User: How does this 92-residue minibinder sit on its target, a Sphingomonas histidine kinase?

Target, possibly a single domain: MGRATDVLTASSWQEAGLHEVLDAGLTAVAGQRDRIKMEGPRIRLNSQAALALTLALHELATNATKYGALSNETGTVMIQWQVRDEEGGPHFSFLWQEQGGPPVSAPTRRGFGSRMIERSLRGYFRGDTTLSYPVSSAEFRIEAPLAGAGEAIGA

Starting design: MKEKKEKIEKLFDKSRKKFRKEFRKYLKKNKGKSIQVMILKFFIDIFSKLGLDMSLYMLVAEFLGNSKSNNPEEIFDKIMEETKKNLIEEAQ

Reply: Binder helices 2 and 3 lie against a helical target surface that includes Leu51, Leu55, His58 and Met116. Binder Ile35, Gln36 and Ile75 gather around Trp13 in a target loop. All structures and binding effects here are computed, so experiments might disagree.

User: The best design so far is our reference. Binder Gln36 touches target Trp13 and hydrogen-bonds to Ser47; binder Met58 meets target Leu55 and Met116. Does p.Gln36Glu with p.Met58Glu raise, lower or preserve predicted binding?

Reply: It lowers it. Glu36 keeps its partners, but Glu58 only grazes the target. That greasy patch probably suits a carboxylate poorly.

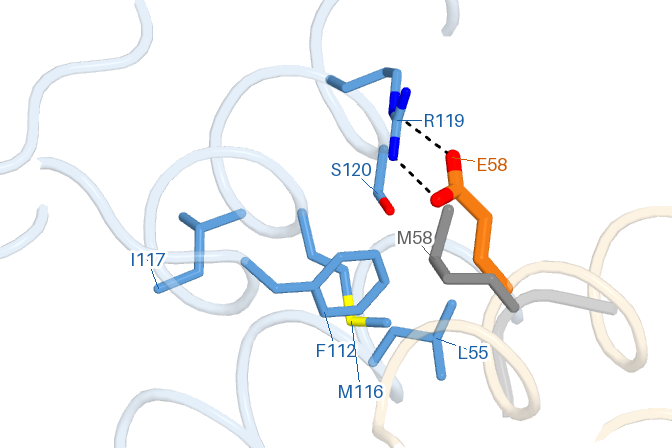
Binder p.Met58Glu, old side chain gray and new orange, with target Leu55, Phe112 and Met116 in blue. The close-ups each come from a single predicted structure, whose polar contacts are dashed; the description keeps to bonds found in a majority of the models.

User: Binder loop residue Ser34 hydrogen-bonds to the target's Glu15 backbone, and binder Ile44 meets target His58. Does binding survive p.Ser34Lys and p.Ile44Lys intact?

Reply: No, predicted binding weakens greatly, and no reliable pose emerges. Either site may struggle to accommodate a long, charged side chain.

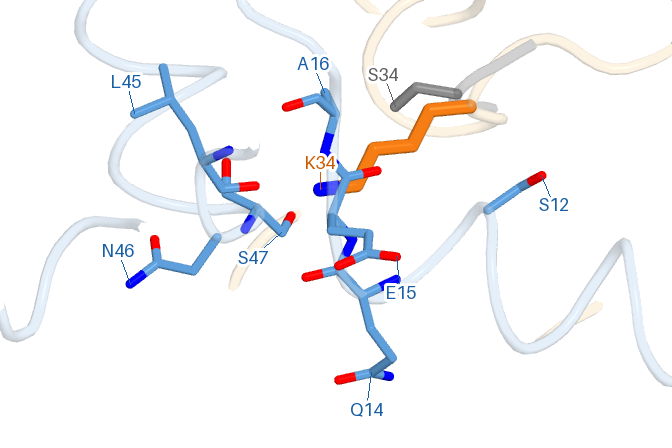
Binder p.Ser34Lys, overlaid on the earlier pose, near target Glu15 and Ala16.

User: Binder Gln36 contacts target Trp13 and Ser47, while binder loop residue Asn70 grazes target Thr9 and Trp13. True or false: p.Gln36Lys with p.Asn70Lys changes binding very little.

Reply: False; predicted binding improves, making this the reference. Both lysines rest against target Trp13, and Lys36 trades the Ser47 bond for contact with target Leu51. Their long, positively charged chains plausibly suit the aromatic ring.

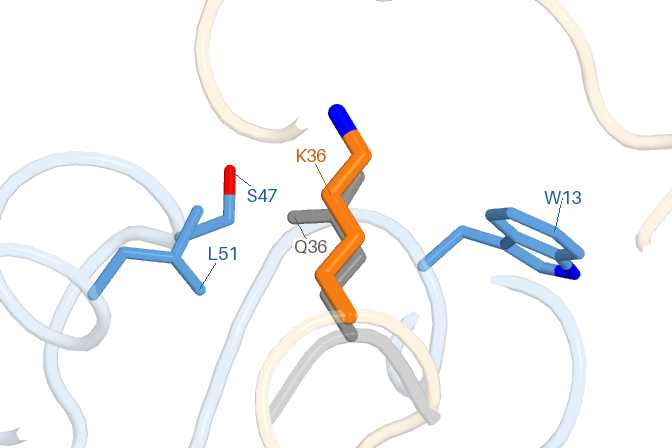
Binder p.Gln36Lys with target Trp13, Ser47 and Leu51.

User: Binder Ser34 bonds to target Glu15 and Glu20, and binder Asp45 grazes target Thr27. Binder Leu64 and Lys70 meet target Leu51 and Trp13, respectively. Label p.Ser34Asn, p.Asp45Gln, p.Leu64Val and p.Lys70Met together as gain, loss or neutral.

Reply: A large predicted loss. Asn34 and Gln45 add hydrogen bonds, but the shorter Val64 scarcely reaches target Leu51, and Met70 meets Trp13 without a charge. Those costs may outweigh the new bonds.

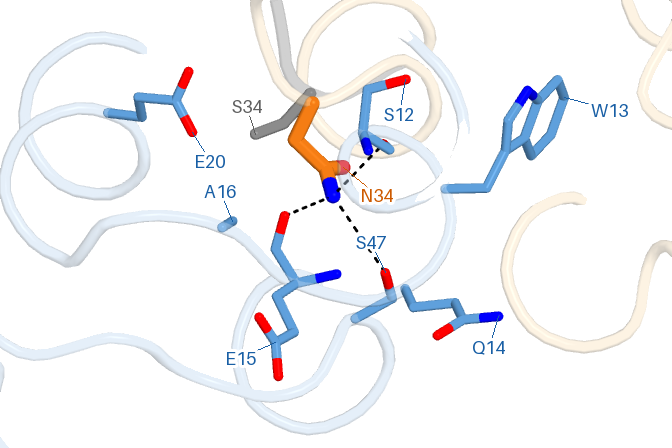
Binder p.Ser34Asn with target Ser12, Glu15 and Ser47.

User: With binder Ser34 on target Glu15 and Glu20, and binder Met58 on target Leu55 and Met116, does p.Ser34Asn plus p.Met58Phe raise, lower or preserve binding?

Reply: It lowers predicted binding. Asn34 adds a bond to target Ser12, and Phe58 additionally reaches target Phe112 and Ile117, so the contacts don't explain the decline.

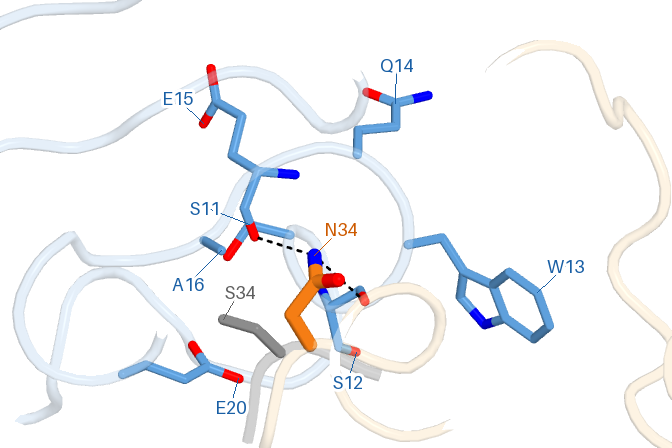
Binder p.Ser34Asn with target Ser12, Glu15 and Glu20.

User: In binder helix 2, Ile35 contacts target Ser12 and Trp13, and Lys41 meets target Ala24 and Thr27. In helix 3, Tyr57 meets target His58, and Met58 target Leu55 and Met116. Does binding survive p.Ile35Gln, p.Lys41Arg, p.Tyr57Lys and p.Met58Phe intact?

Reply: Yes, and it is predicted to improve, so this becomes the reference. Arg41 hydrogen-bonds to target Thr27, and Lys57 to target His58. Phe58 keeps methionine's partners, while Gln35 retains only Trp13. The new bonds may help, though no mutation is isolated.

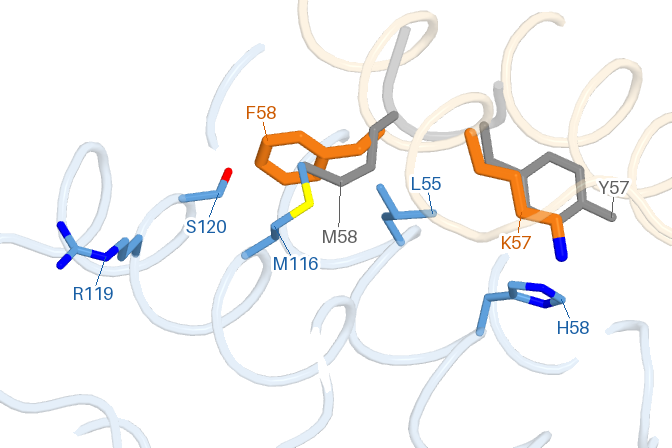
Binder p.Met58Phe and p.Tyr57Lys with target Leu55, His58 and Met116.

User: Binder Lys36 and Ile39 both touch target Trp13, and Lys36 also meets target Leu51. True or false: p.Lys36Tyr with p.Ile39Leu leaves binding close to the reference.

Reply: False; predicted binding deteriorates sharply. Those contacts persist, and Tyr36 adds target Ser47. Lost charge or altered shape beside Trp13 could be responsible.

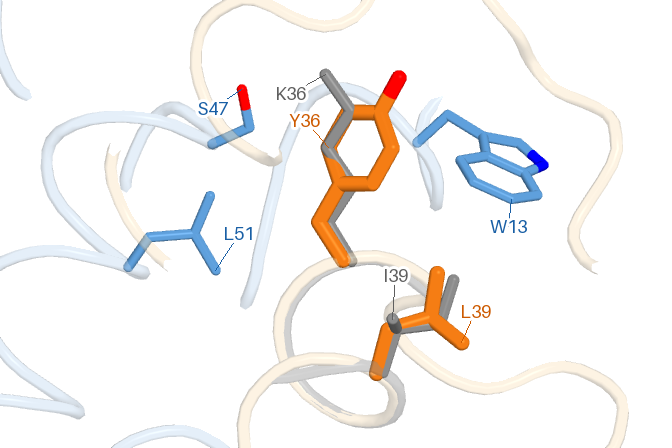
Binder p.Lys36Tyr and p.Ile39Leu with target Trp13, Ser47 and Leu51.

User: Binder Leu40 lies against target Leu51 and Thr54. Binder Arg41, Lys57 and Phe58 engage target Thr27, His58 and Leu55, respectively. Is combining p.Leu40Glu, p.Arg41Lys, p.Lys57Val and p.Phe58Met a gain, a loss or neutral?

Reply: A large predicted loss, with no dependable placement. Two mutations restore starting residues, so suspicion falls on burying Glu40's charge or losing Lys57's hydrogen bond.

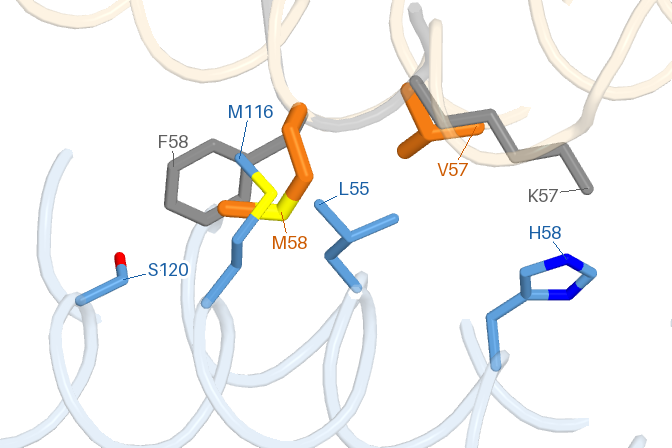
Binder p.Phe58Met and p.Lys57Val, overlaid on the earlier pose, near target Leu55 and His58.

User: Binder Lys33 grazes target Ser11 and Glu20, and binder Ser34 bonds to target Glu15 and Glu20. Binder Lys70 and Pro72 touch target Trp13. Do p.Lys33Leu, p.Ser34Asp, p.Lys70Met and p.Pro72Gly raise, lower or preserve binding?

Reply: They greatly lower predicted binding and leave the pose uncertain. Asp34 may repel the target's glutamates, while glycine may loosen binder helix 4.

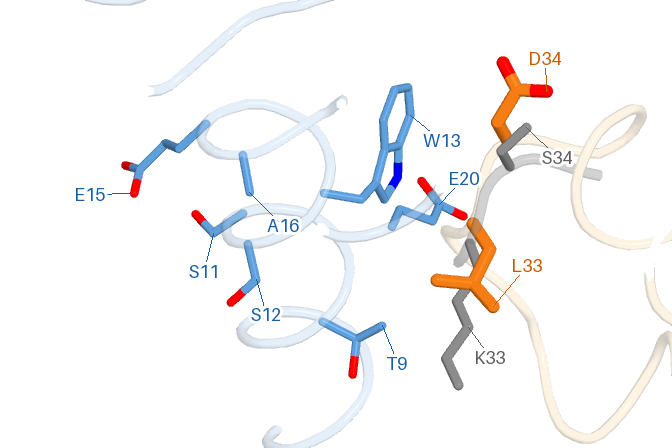
Binder p.Ser34Asp and p.Lys33Leu with target Ser11, Glu15 and Glu20.

User: Binder Lys33 brushes target Ser11 and Glu20; binder Lys36 rests on target Trp13 and Leu51. Does binding survive p.Lys33Ala and p.Lys36Glu intact?

Reply: No, modelled binding weakens greatly. Glu36 keeps Trp13 but swaps Leu51 for a bond to target Ser47. Binder Ser34 loses its bond to target Glu15, and binder Pro72 leaves Trp13. Both Glu36 designs decline, suggesting that an acid fits poorly here.

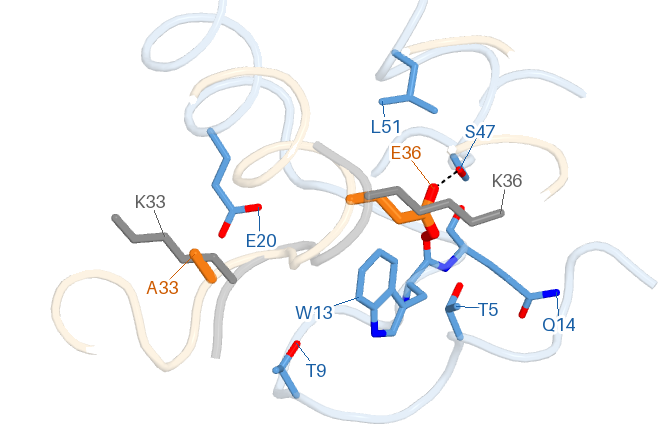
Binder p.Lys36Glu and p.Lys33Ala with target Trp13, Glu20 and Ser47.

User: Binder Ser34, Arg41, Ser55 and Leu64 contact target Glu15, Thr27, Phe112 and Leu51, respectively. True or false: p.Ser34Asn, p.Arg41Thr, p.Ser55Tyr and p.Leu64Trp together change binding very little.

Reply: False; predicted binding falls steeply, without a trustworthy pose. Thr41 may be too short to replace arginine's bond, and the new aromatic rings may crowd the interface along binder helix 3.

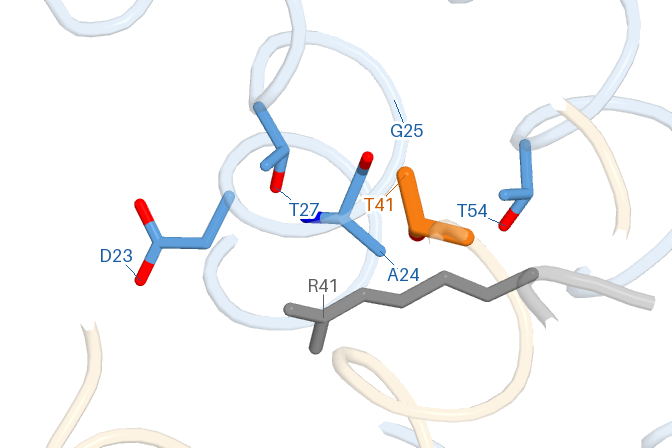
Binder p.Arg41Thr with target Asp23, Ala24 and Thr27.

User: Binder Met54, in helix 3, meets target Leu55 and Glu59; binder Pro72 touches target Trp13. Label p.Met54His with p.Pro72Trp as gain, loss or neutral.

Reply: A predicted loss. His54 only brushes target His58, and Trp72 finds no stable partner. Binder Val37 picks up target Val21 and Ala50, apparently too little to replace the lost packing.

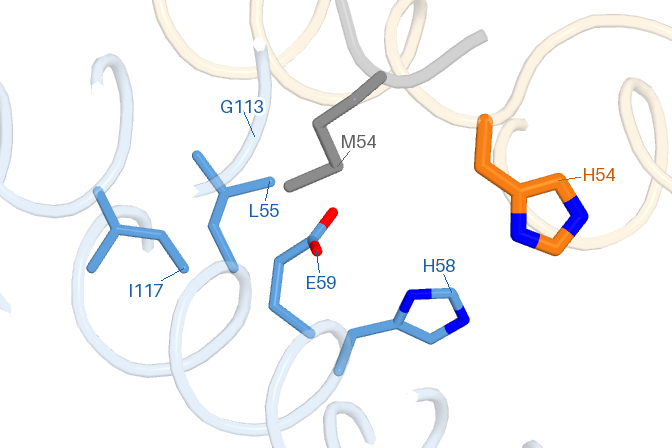
Binder p.Met54His with target Leu55, His58 and Glu59.

User: Binder Ser48 grazes target His58, binder Phe58 covers target Leu55 and Met116, and binder Lys70 and Ile75 touch target Trp13. Do p.Ser48Asp, p.Phe58Trp, p.Lys70Phe and p.Ile75Leu raise, lower or preserve binding?

Reply: They roughly preserve predicted binding, and the reference stays. Asp48 hydrogen-bonds to His58, Trp58 extends to target residues including Ala52 and Ile117, and Phe70 and Leu75 keep Trp13. Broader contact brings no evident net benefit.

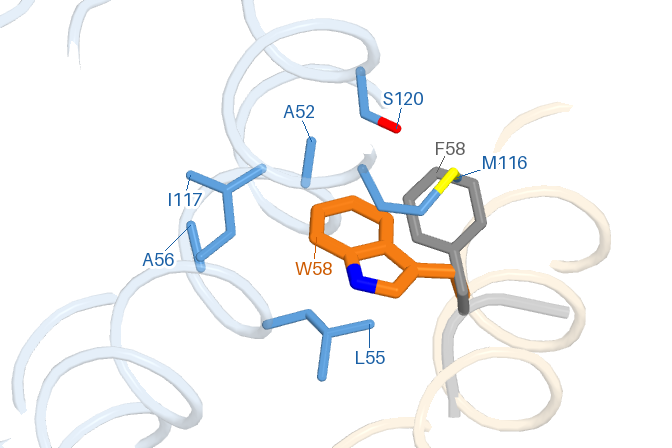
Binder p.Phe58Trp with target Ala52, Leu55, Met116 and Ile117.

User: Binder Lys33 skims target Glu20, binder Leu40 meets target Leu51 and Thr54, and binder Met54 and Phe58 share target Leu55. Does binding survive p.Lys33Ser, p.Leu40Ser, p.Met54Trp and p.Phe58Ile intact?

Reply: No, it is predicted to weaken severely, and the placement is unresolved. Small, polar Ser40 probably removes central packing, while Trp54 and Ile58 may fit poorly around Leu55.

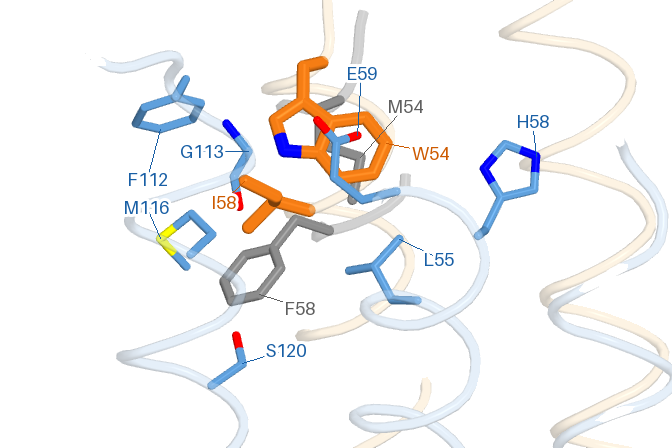
Binder p.Met54Trp and p.Phe58Ile with target Leu55, Glu59 and Met116.

User: Binder Arg41 bonds to target Thr27, and binder Gly65 makes a backbone hydrogen bond with target Gln48. Binder Ser55 and Lys70 touch target Phe112 and Trp13, respectively. True or false: p.Arg41Lys, p.Ser55Glu, p.Gly65Pro and p.Lys70Ser hardly change binding.

Reply: False; predicted binding deteriorates greatly, and the binder shifts. Lys41 forms a salt bridge with target Asp23 and Pro65 meets target Leu51, but Glu55 and Ser70 largely disengage, and binder Lys57 loses its bond to target His58. Proline may distort binder helix 3.

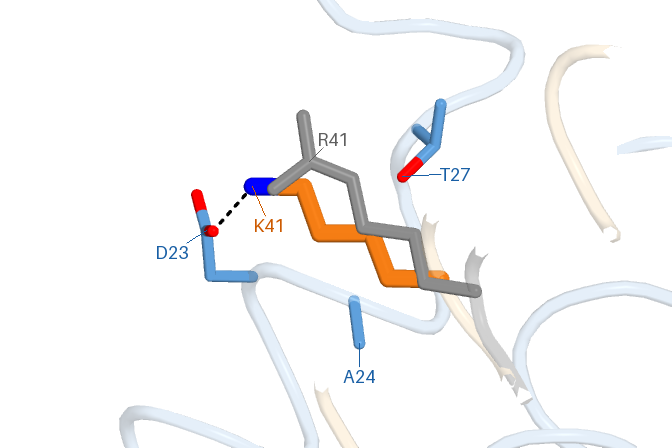
Binder p.Arg41Lys with target Asp23, Ala24 and Thr27.

User: Binder Met38 grazes target Ala24, binder Ile44 and Phe58 share target Leu55, and binder Leu64 meets target Leu51. Is combining p.Met38Arg, p.Ile44Pro, p.Phe58Leu and p.Leu64Glu a gain, a loss or neutral?

Reply: A large predicted loss, with no convincing bound arrangement. Pro44 may disrupt binder helix 2, and Glu64 would put charge against a nonpolar surface.

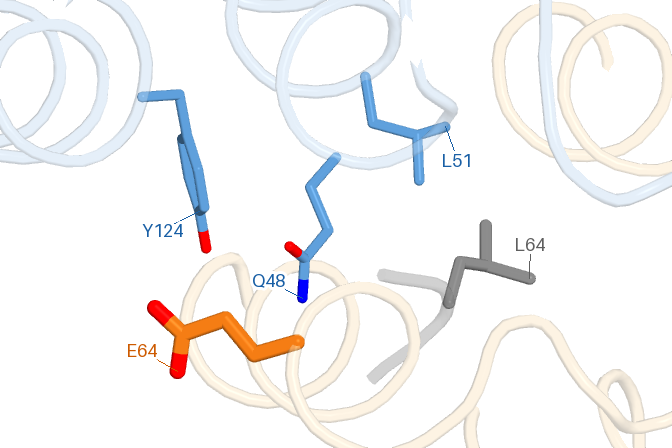
Binder p.Leu64Glu, overlaid on the earlier pose, near target Gln48 and Leu51.

User: Which design comes out best?

Reply: The one carrying p.Ile35Gln, p.Gln36Lys, p.Lys41Arg, p.Tyr57Lys, p.Met58Phe and p.Asn70Lys. It is predicted to bind far better than the start, with a confidently modelled interface.

Its sequence: MKEKKEKIEKLFDKSRKKFRKEFRKYLKKNKGKSQKVMILRFFIDIFSKLGLDMSLKFLVAEFLGNSKSKNPEEIFDKIMEETKKNLIEEAQ

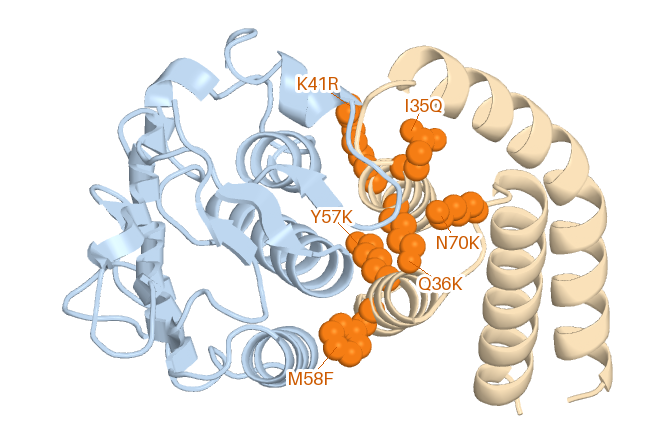
The final complex, target pale blue and binder pale orange, with side chains changed from the start as orange spheres.

User: What does this target want from a binder?

Reply: The predictions favor a hydrophobic center, with binder Leu40, Ile44, Met54, Phe58 and Leu64 covering the target surface around Leu51, Leu55 and Met116. Tryptophan also appears tolerated at binder position 58. Around target Trp13, they favor binder Lys36 and Lys70 alongside Ile39, Pro72 and Ile75, although a design with Phe70 holds level. At the edges, they favor hydrogen bonds from small Ser34 and long, basic Arg41 and Lys57 on the binder.

They disfavor acids at binder positions 36, 40, 58 and 64, replacing Ser34, and proline in helices 2 and 3. Because the mutations come in groups, each single-position preference remains an inference.